# Mutations in a minibinder against an acyl dehydratase

The target was an acyl dehydratase from Alphaproteobacteria.

Target sequence: MADDRLHYEEIAEGLSWETPGITVTESHILAFAGLTGDFYDLHVDDDYARSLGYPGKVAQGLLGLALADGLKNRSPVRLAAIVSLGWRWSFTGPILPGDRISATIRVNARRETRRPERGIVTLGFDLRNQRGETVQRGENDMMVHRRAG

Starting binder sequence: SPDTTKMIAKLFRDAMEGRAKAKLVRRGKKLLVTAKYGDGSKVRWPMKNLTAAQLKALKKLIAELKRQAAALRAAGVDIDKNVTIEESDDKN

Predicted starting complex, target first:
Amino acid sequence: MADDRLHYEEIAEGLSWETPGITVTESHILAFAGLTGDFYDLHVDDDYARSLGYPGKVAQGLLGLALADGLKNRSPVRLAAIVSLGWRWSFTGPILPGDRISATIRVNARRETRRPERGIVTLGFDLRNQRGETVQRGENDMMVHRRAG
Amino acid sequence: SPDTTKMIAKLFRDAMEGRAKAKLVRRGKKLLVTAKYGDGSKVRWPMKNLTAAQLKALKKLIAELKRQAAALRAAGVDIDKNVTIEESDDKN
């Protein structure tokens, strides 16, 4: 009763949900640069970003992916997750300071493993800004618990 | 807990406790469950071609949810602003 997380047997293809939103700030971008070492001028220099046709500095692509995963963990659908096995991800538009992003997540596939206590689900992500534009999209293969019985 | 009913029970518990607005519509072997939360998050779960076992478990859950809603309604709670349950069998 207290464990509301979905286990493999309860994670059905076609289930979808939308996460809460988060406003991306310059503080997020600078903190991610400091953490990862990604100080590429597109992310830290407004004049450089404008020279490439952007309105100003742009969040790192991997910051968007990291925020999408964090938003998944703040969702009303919670999975009995063990570990992420991999990501397939496309960066289709910029994330600018001030943008509100949120994700639509869908169960695209499930597969059995040889281990009877585990299963694998493939989650589809569509990360959109406040204008409804997709800025990133992809899939995550996640290992999850099965019910212990 | 049957596979498909655990999540539905959670969504409707959230709705009965005022954290969400949840709707369940069943037409025969088809089911759509949705929920909307105050922080903007949402759930959408369409299910088709429910097996006889799944349908039996679902009907038991729906009966329990209706009983809980009726008890709250009798206690003066305005449950209908947050909980919608509609079901029908084909041509019955």

All structures and changes in binding described here were predicted by a computational model, and none was measured experimentally.

## Binder strands 2 and 3

The Y37R mutant was far less likely to bind, by the model, than the starting design, which served as the first template. Tyr37, on binder strand 2, had rested against Pro76 in a target loop. With arginine there, the model could not place the binder reliably. A charged side chain may be a poor partner for the nonpolar proline ring.

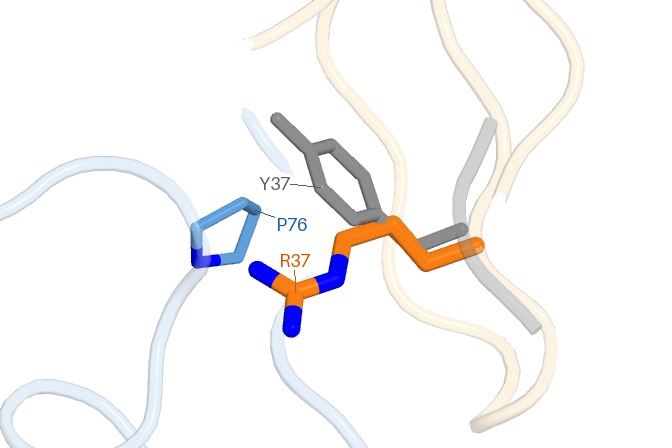
Y37R beside target Pro76, with the old side chain in gray, the new one in orange and the target residue in blue. Dashes in these pictures mark polar contacts in a single prediction; some don't hold up in repeat predictions, and the text doesn't count them.

W45R, on strand 3, lowered the predicted likelihood of binding. The tryptophan had touched target Ala12 and Leu15, whereas arginine reached only Leu15. Binder Arg44 also lost a hydrogen bond to target Ser16. New contacts elsewhere, including a salt bridge from binder Lys42 to target Glu18, did not compensate, perhaps because a charge now lay against a hydrophobic patch.

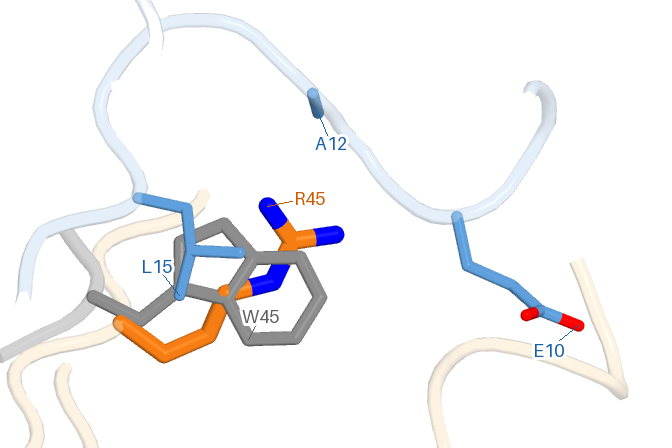
W45R with target Glu10, Ala12 and Leu15.

The model also rated S41A less likely to bind. Ser41, on strand 3, had fitted against target Thr19, Pro20 and Pro76, and alanine kept the prolines but not Thr19. The small polar hydroxyl may suit this spot, although it had made no predicted hydrogen bond to the target.

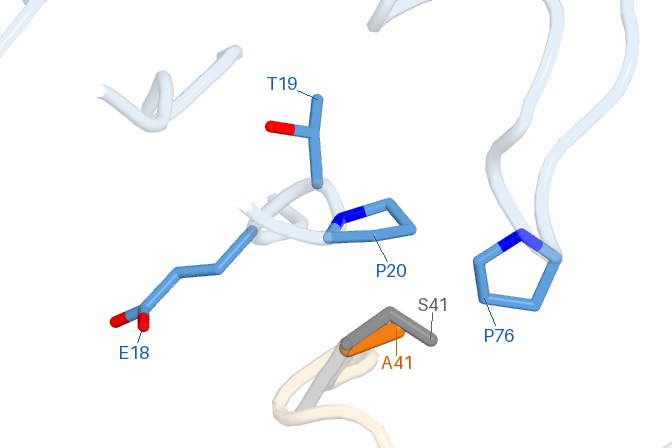
S41A with target Glu18, Thr19, Pro20 and Pro76.

## Binder helix 1 and the target's N-terminal loop

With K10D, binding became less likely in the model. Lys10, on helix 1, had lain against target Asp4, and the mutant had no dependable bound arrangement. Repulsion between the new aspartate and Asp4 was a plausible cause.

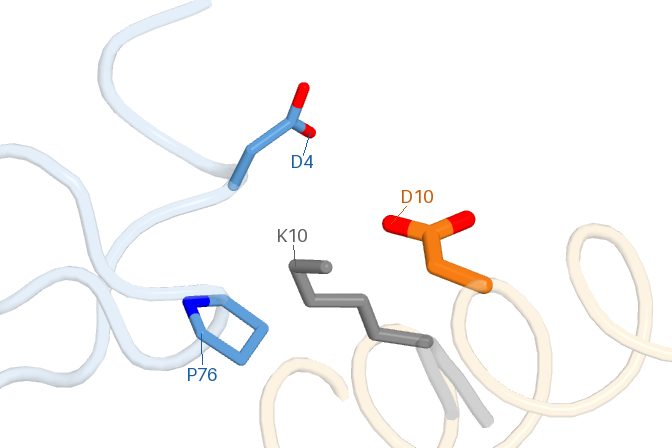
K10D with target Asp4 and Pro76.

With K10I, binding became far more likely in the model. Isoleucine contacted target Asp4, as lysine had. Binder Pro2 gained a contact with target Arg110, while binder Lys6 met target Leu6 and stopped pressing against the similarly charged target Arg147. A compact hydrophobic side chain may have seated the helix better than the flexible lysine did. This mutant became the template.

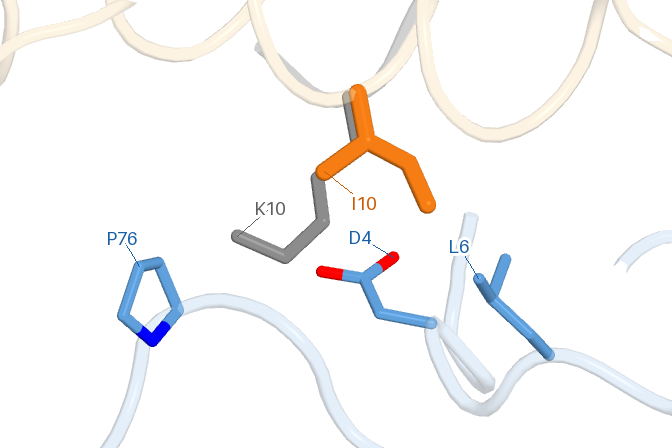
K10I with target Asp4, Leu6 and Pro76.

## The binder's sheet and N-terminus

R44V left the predicted chance of binding about where it was and was not kept. Binder Arg44, on strand 3, had formed a main-chain hydrogen bond with the backbone of target Ser16, and valine preserved it. Such strand pairing does not directly involve the side chain, which probably explained the tolerance. Contacts lost elsewhere, including that of binder Val43 with target Val77, carried no evident cost.

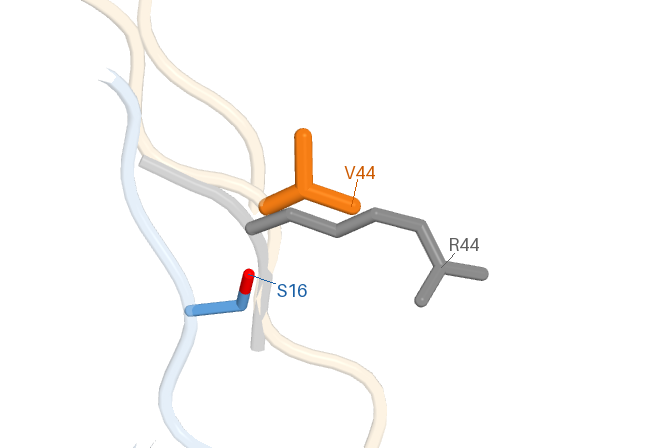
R44V with target Ser16.

The S41K mutant was judged less likely to bind than the template. Lysine stayed against target Pro20 and Pro76 but exchanged Thr19 for Ser75. Binder Asp39 also parted from target Pro20, and binder Lys6 from target Asp4, suggesting that this template shifted to make room for the longer side chain.

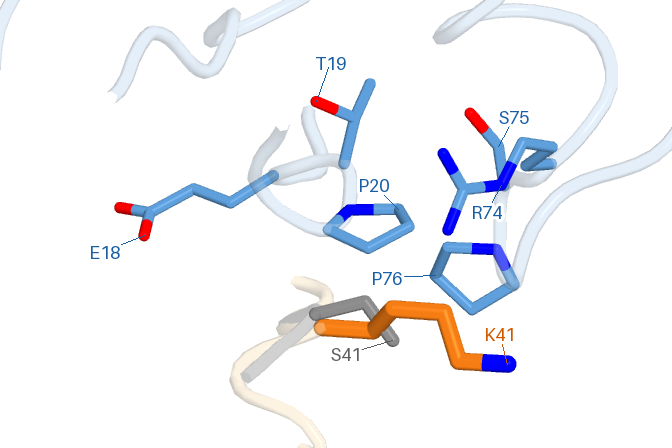
S41K with target Thr19, Pro20, Ser75, Pro76 and their neighbors.

Y37T sharply reduced the modelled likelihood of binding. The tyrosine that had met target Pro76 was gone, and no reliable complex was predicted. Threonine retains a hydroxyl, but its short, branched side chain may have been unable to reach the proline.

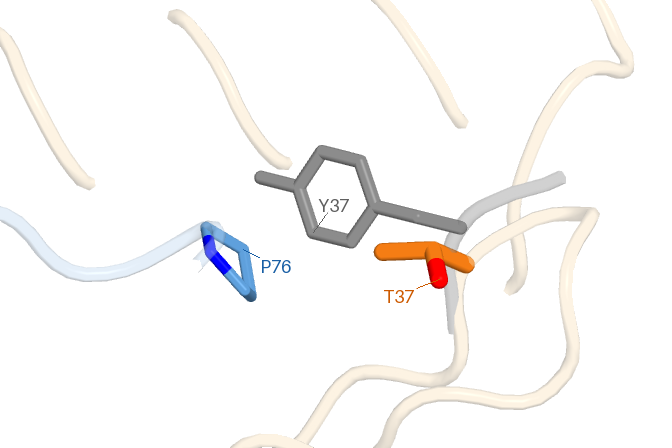
Y37T with target Pro76.

P2W was about as likely to bind as the template, by the model, and was not carried forward. In the binder's N-terminal loop, Pro2 had touched target Ala12 and Arg110, while tryptophan touched only Ala12. Neither the added bulk nor the loss of the Arg110 contact appeared to matter much.

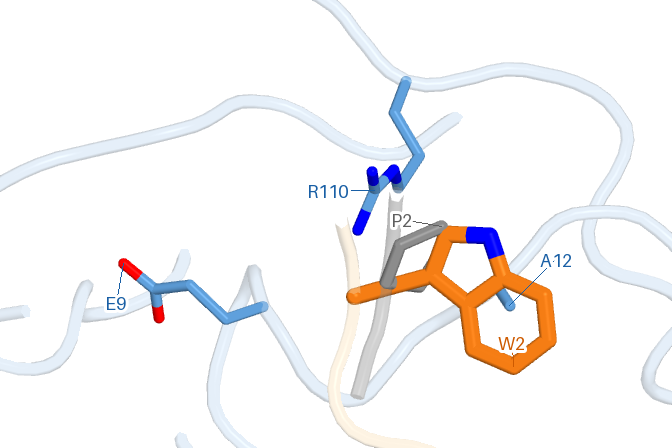
P2W with target Glu9, Ala12 and Arg110.

The model found V43D much less likely to bind. Val43, on strand 3, had sat against target Pro76 and Val77, and the mutant could not be positioned with confidence. Aspartate would have to shed water to lie on this nonpolar surface, and it favors strands less than valine does. Either effect could have contributed.

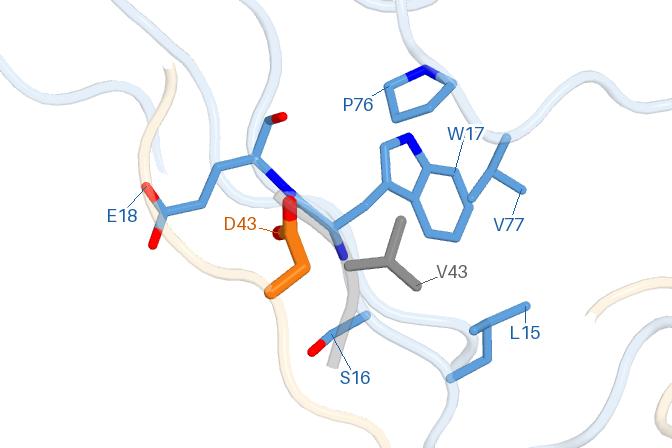
V43D, overlaid on the template's pose, with target Leu15 through Glu18, Pro76 and Val77.

Predicted binding was far less likely with Y37L. The model gave no trustworthy complex in which to see whether leucine replaced the tyrosine's contact with target Pro76. Hydrophobicity alone was evidently insufficient at this position, where shape, reach or a polar tip might matter.

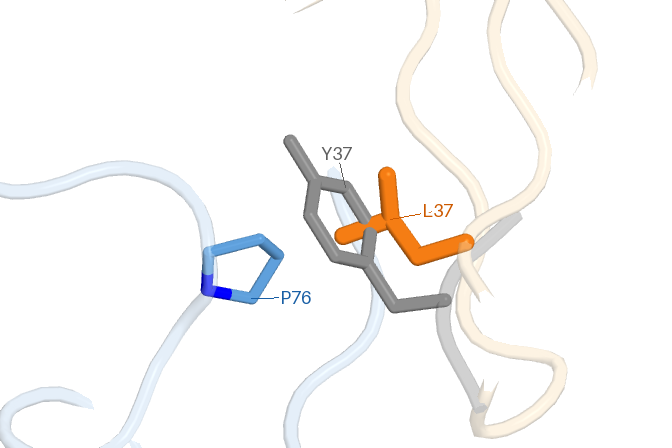
Y37L with target Pro76.

W45L made the binder more likely to bind, according to the model. Leucine kept the tryptophan's contact with target Leu15 and gave up Ala12. Binder Met7 now also reached Leu15, binder Pro46 met target Gly14, and binder Lys6 added a hydrogen bond to the backbone of target Arg5. The Met7 and Pro46 contacts had appeared with W45R as well, so they were unlikely to be the whole explanation. Leucine may have allowed a closer fit while keeping the patch nonpolar. The K10I/W45L mutant became the template.

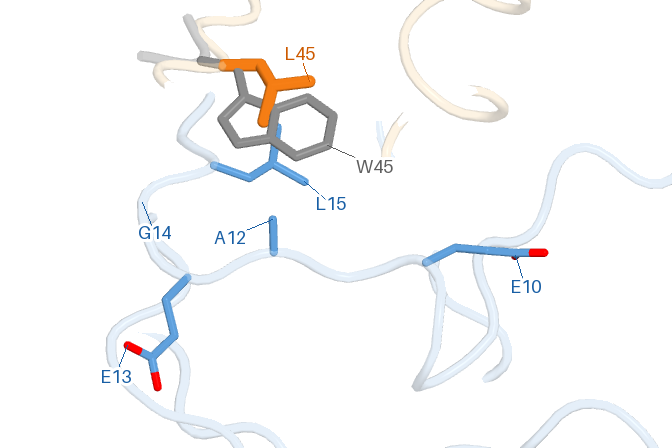
W45L with target Glu10, Ala12, Glu13, Gly14 and Leu15.

On this template, S41K made no appreciable difference to the predicted likelihood of binding, and serine was retained. Lysine again lost target Thr19 and kept Pro20 and Pro76, but this time the binder's other contacts held. The earlier penalty may therefore have reflected disturbance of the surrounding interface more than the loss of Thr19.

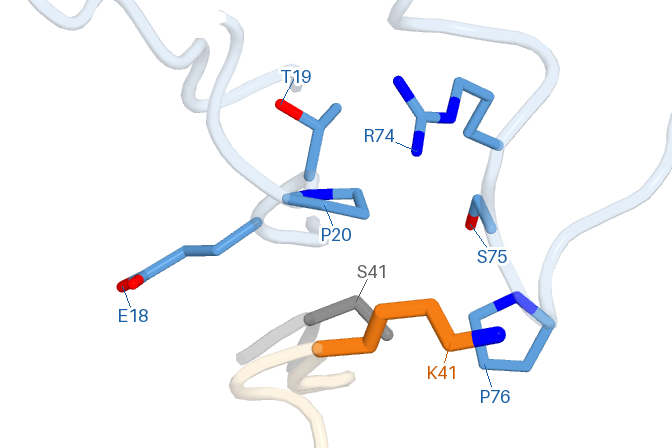
S41K with target Glu18 through Pro20 and Arg74 through Pro76.

## Contacts with target Asp4, Pro76 and Ser16

I10H caused a large drop in the modelled chance of binding. Histidine touched target Asp4, as isoleucine had, and even formed a hydrogen bond to it, but binder Met7 lost its contact with target Leu15. Together with the lysine and aspartate results, this suggested that an aliphatic side chain served this helix position better than a polar partner for Asp4.

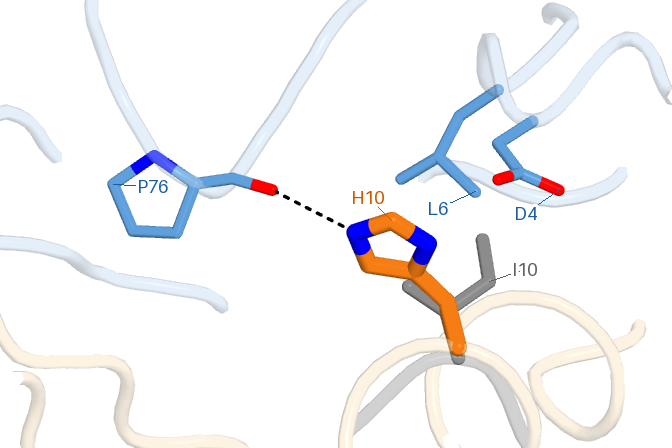
I10H with target Asp4, Leu6 and Pro76.

By the model, the Y37Q mutant and the template were about equally likely to bind, so the tyrosine stayed. Glutamine maintained the contact with target Pro76, which binder Leu11 now also touched. Binder Ser41 moved from target Pro76 to Ser75, and binder Lys42 lost its salt bridge with target Glu18. Like tyrosine, glutamine is fairly long and uncharged with a polar end, which might distinguish it from arginine, threonine and leucine. Those mutations were made on earlier templates, however, so the background may also have become more forgiving.

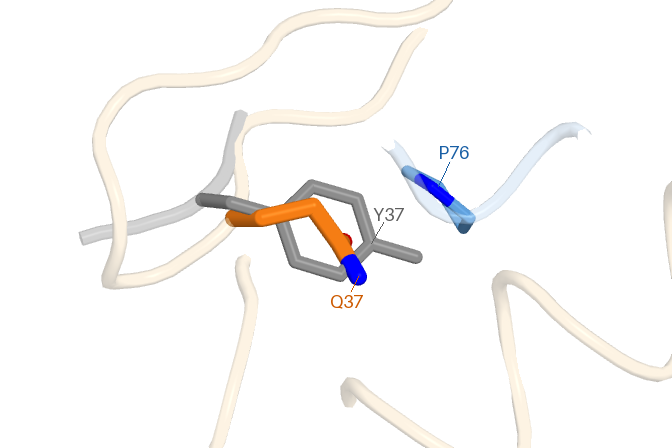
Y37Q with target Pro76.

R44H made binding neither more nor less likely in the prediction and was not adopted. Histidine preserved the backbone pairing that arginine had made with target Ser16, again suggesting that this binder position contributed mostly through its main chain.

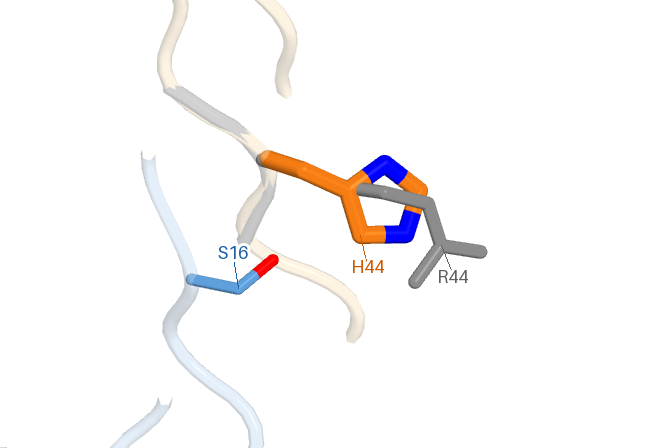
R44H with target Ser16.

## The interface as a whole

The best design was K10I/W45L, which had a confidently predicted interface and was far more likely to bind than the starting design, by the model.

Final binder sequence: SPDTTKMIAILFRDAMEGRAKAKLVRRGKKLLVTAKYGDGSKVRLPMKNLTAAQLKALKKLIAELKRQAAALRAAGVDIDKNVTIEESDDKN

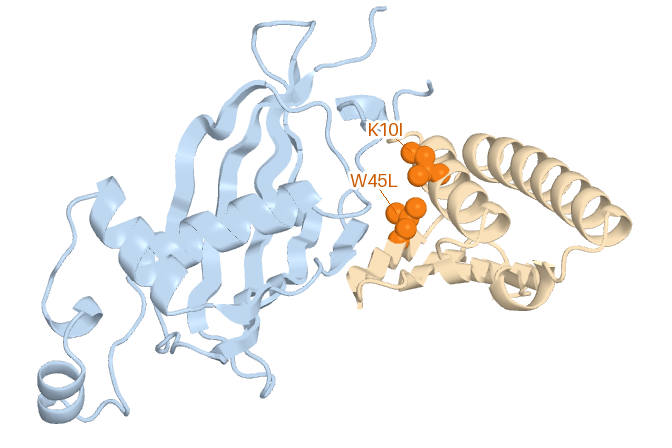
The final complex, with the target in pale blue, the binder in pale orange and the side chains changed by K10I/W45L as orange spheres.

The predictions favored a binder that paired a strand with the target's strand and set a helix against its N-terminal loop. The pairing ran from the backbones of binder Lys42 and Arg44 to target Glu18 and Ser16. On the helix, binder Lys6 hydrogen-bonded to the backbone of target Asp3 and Arg5, binder Met7 lay against target Leu6, Leu15 and Val77, and binder Arg13 formed a salt bridge with target Asp4, although these helix residues were never mutated.

Among the binder side chains varied, the model preferred aliphatic residues at position 10 (isoleucine, by target Asp4), position 43 (valine, on target Pro76 and Val77) and position 45 (leucine, on target Leu15). Position 37 did best with a long, uncharged, polar-tipped residue against target Pro76, either tyrosine or, in the final template, glutamine. Serine was the safest choice at position 41, while positions 2 and 44 tolerated the replacements tried. The predictions argued against aspartate or histidine at position 10, aspartate at 43, arginine at 37 or 45, and threonine or leucine at 37.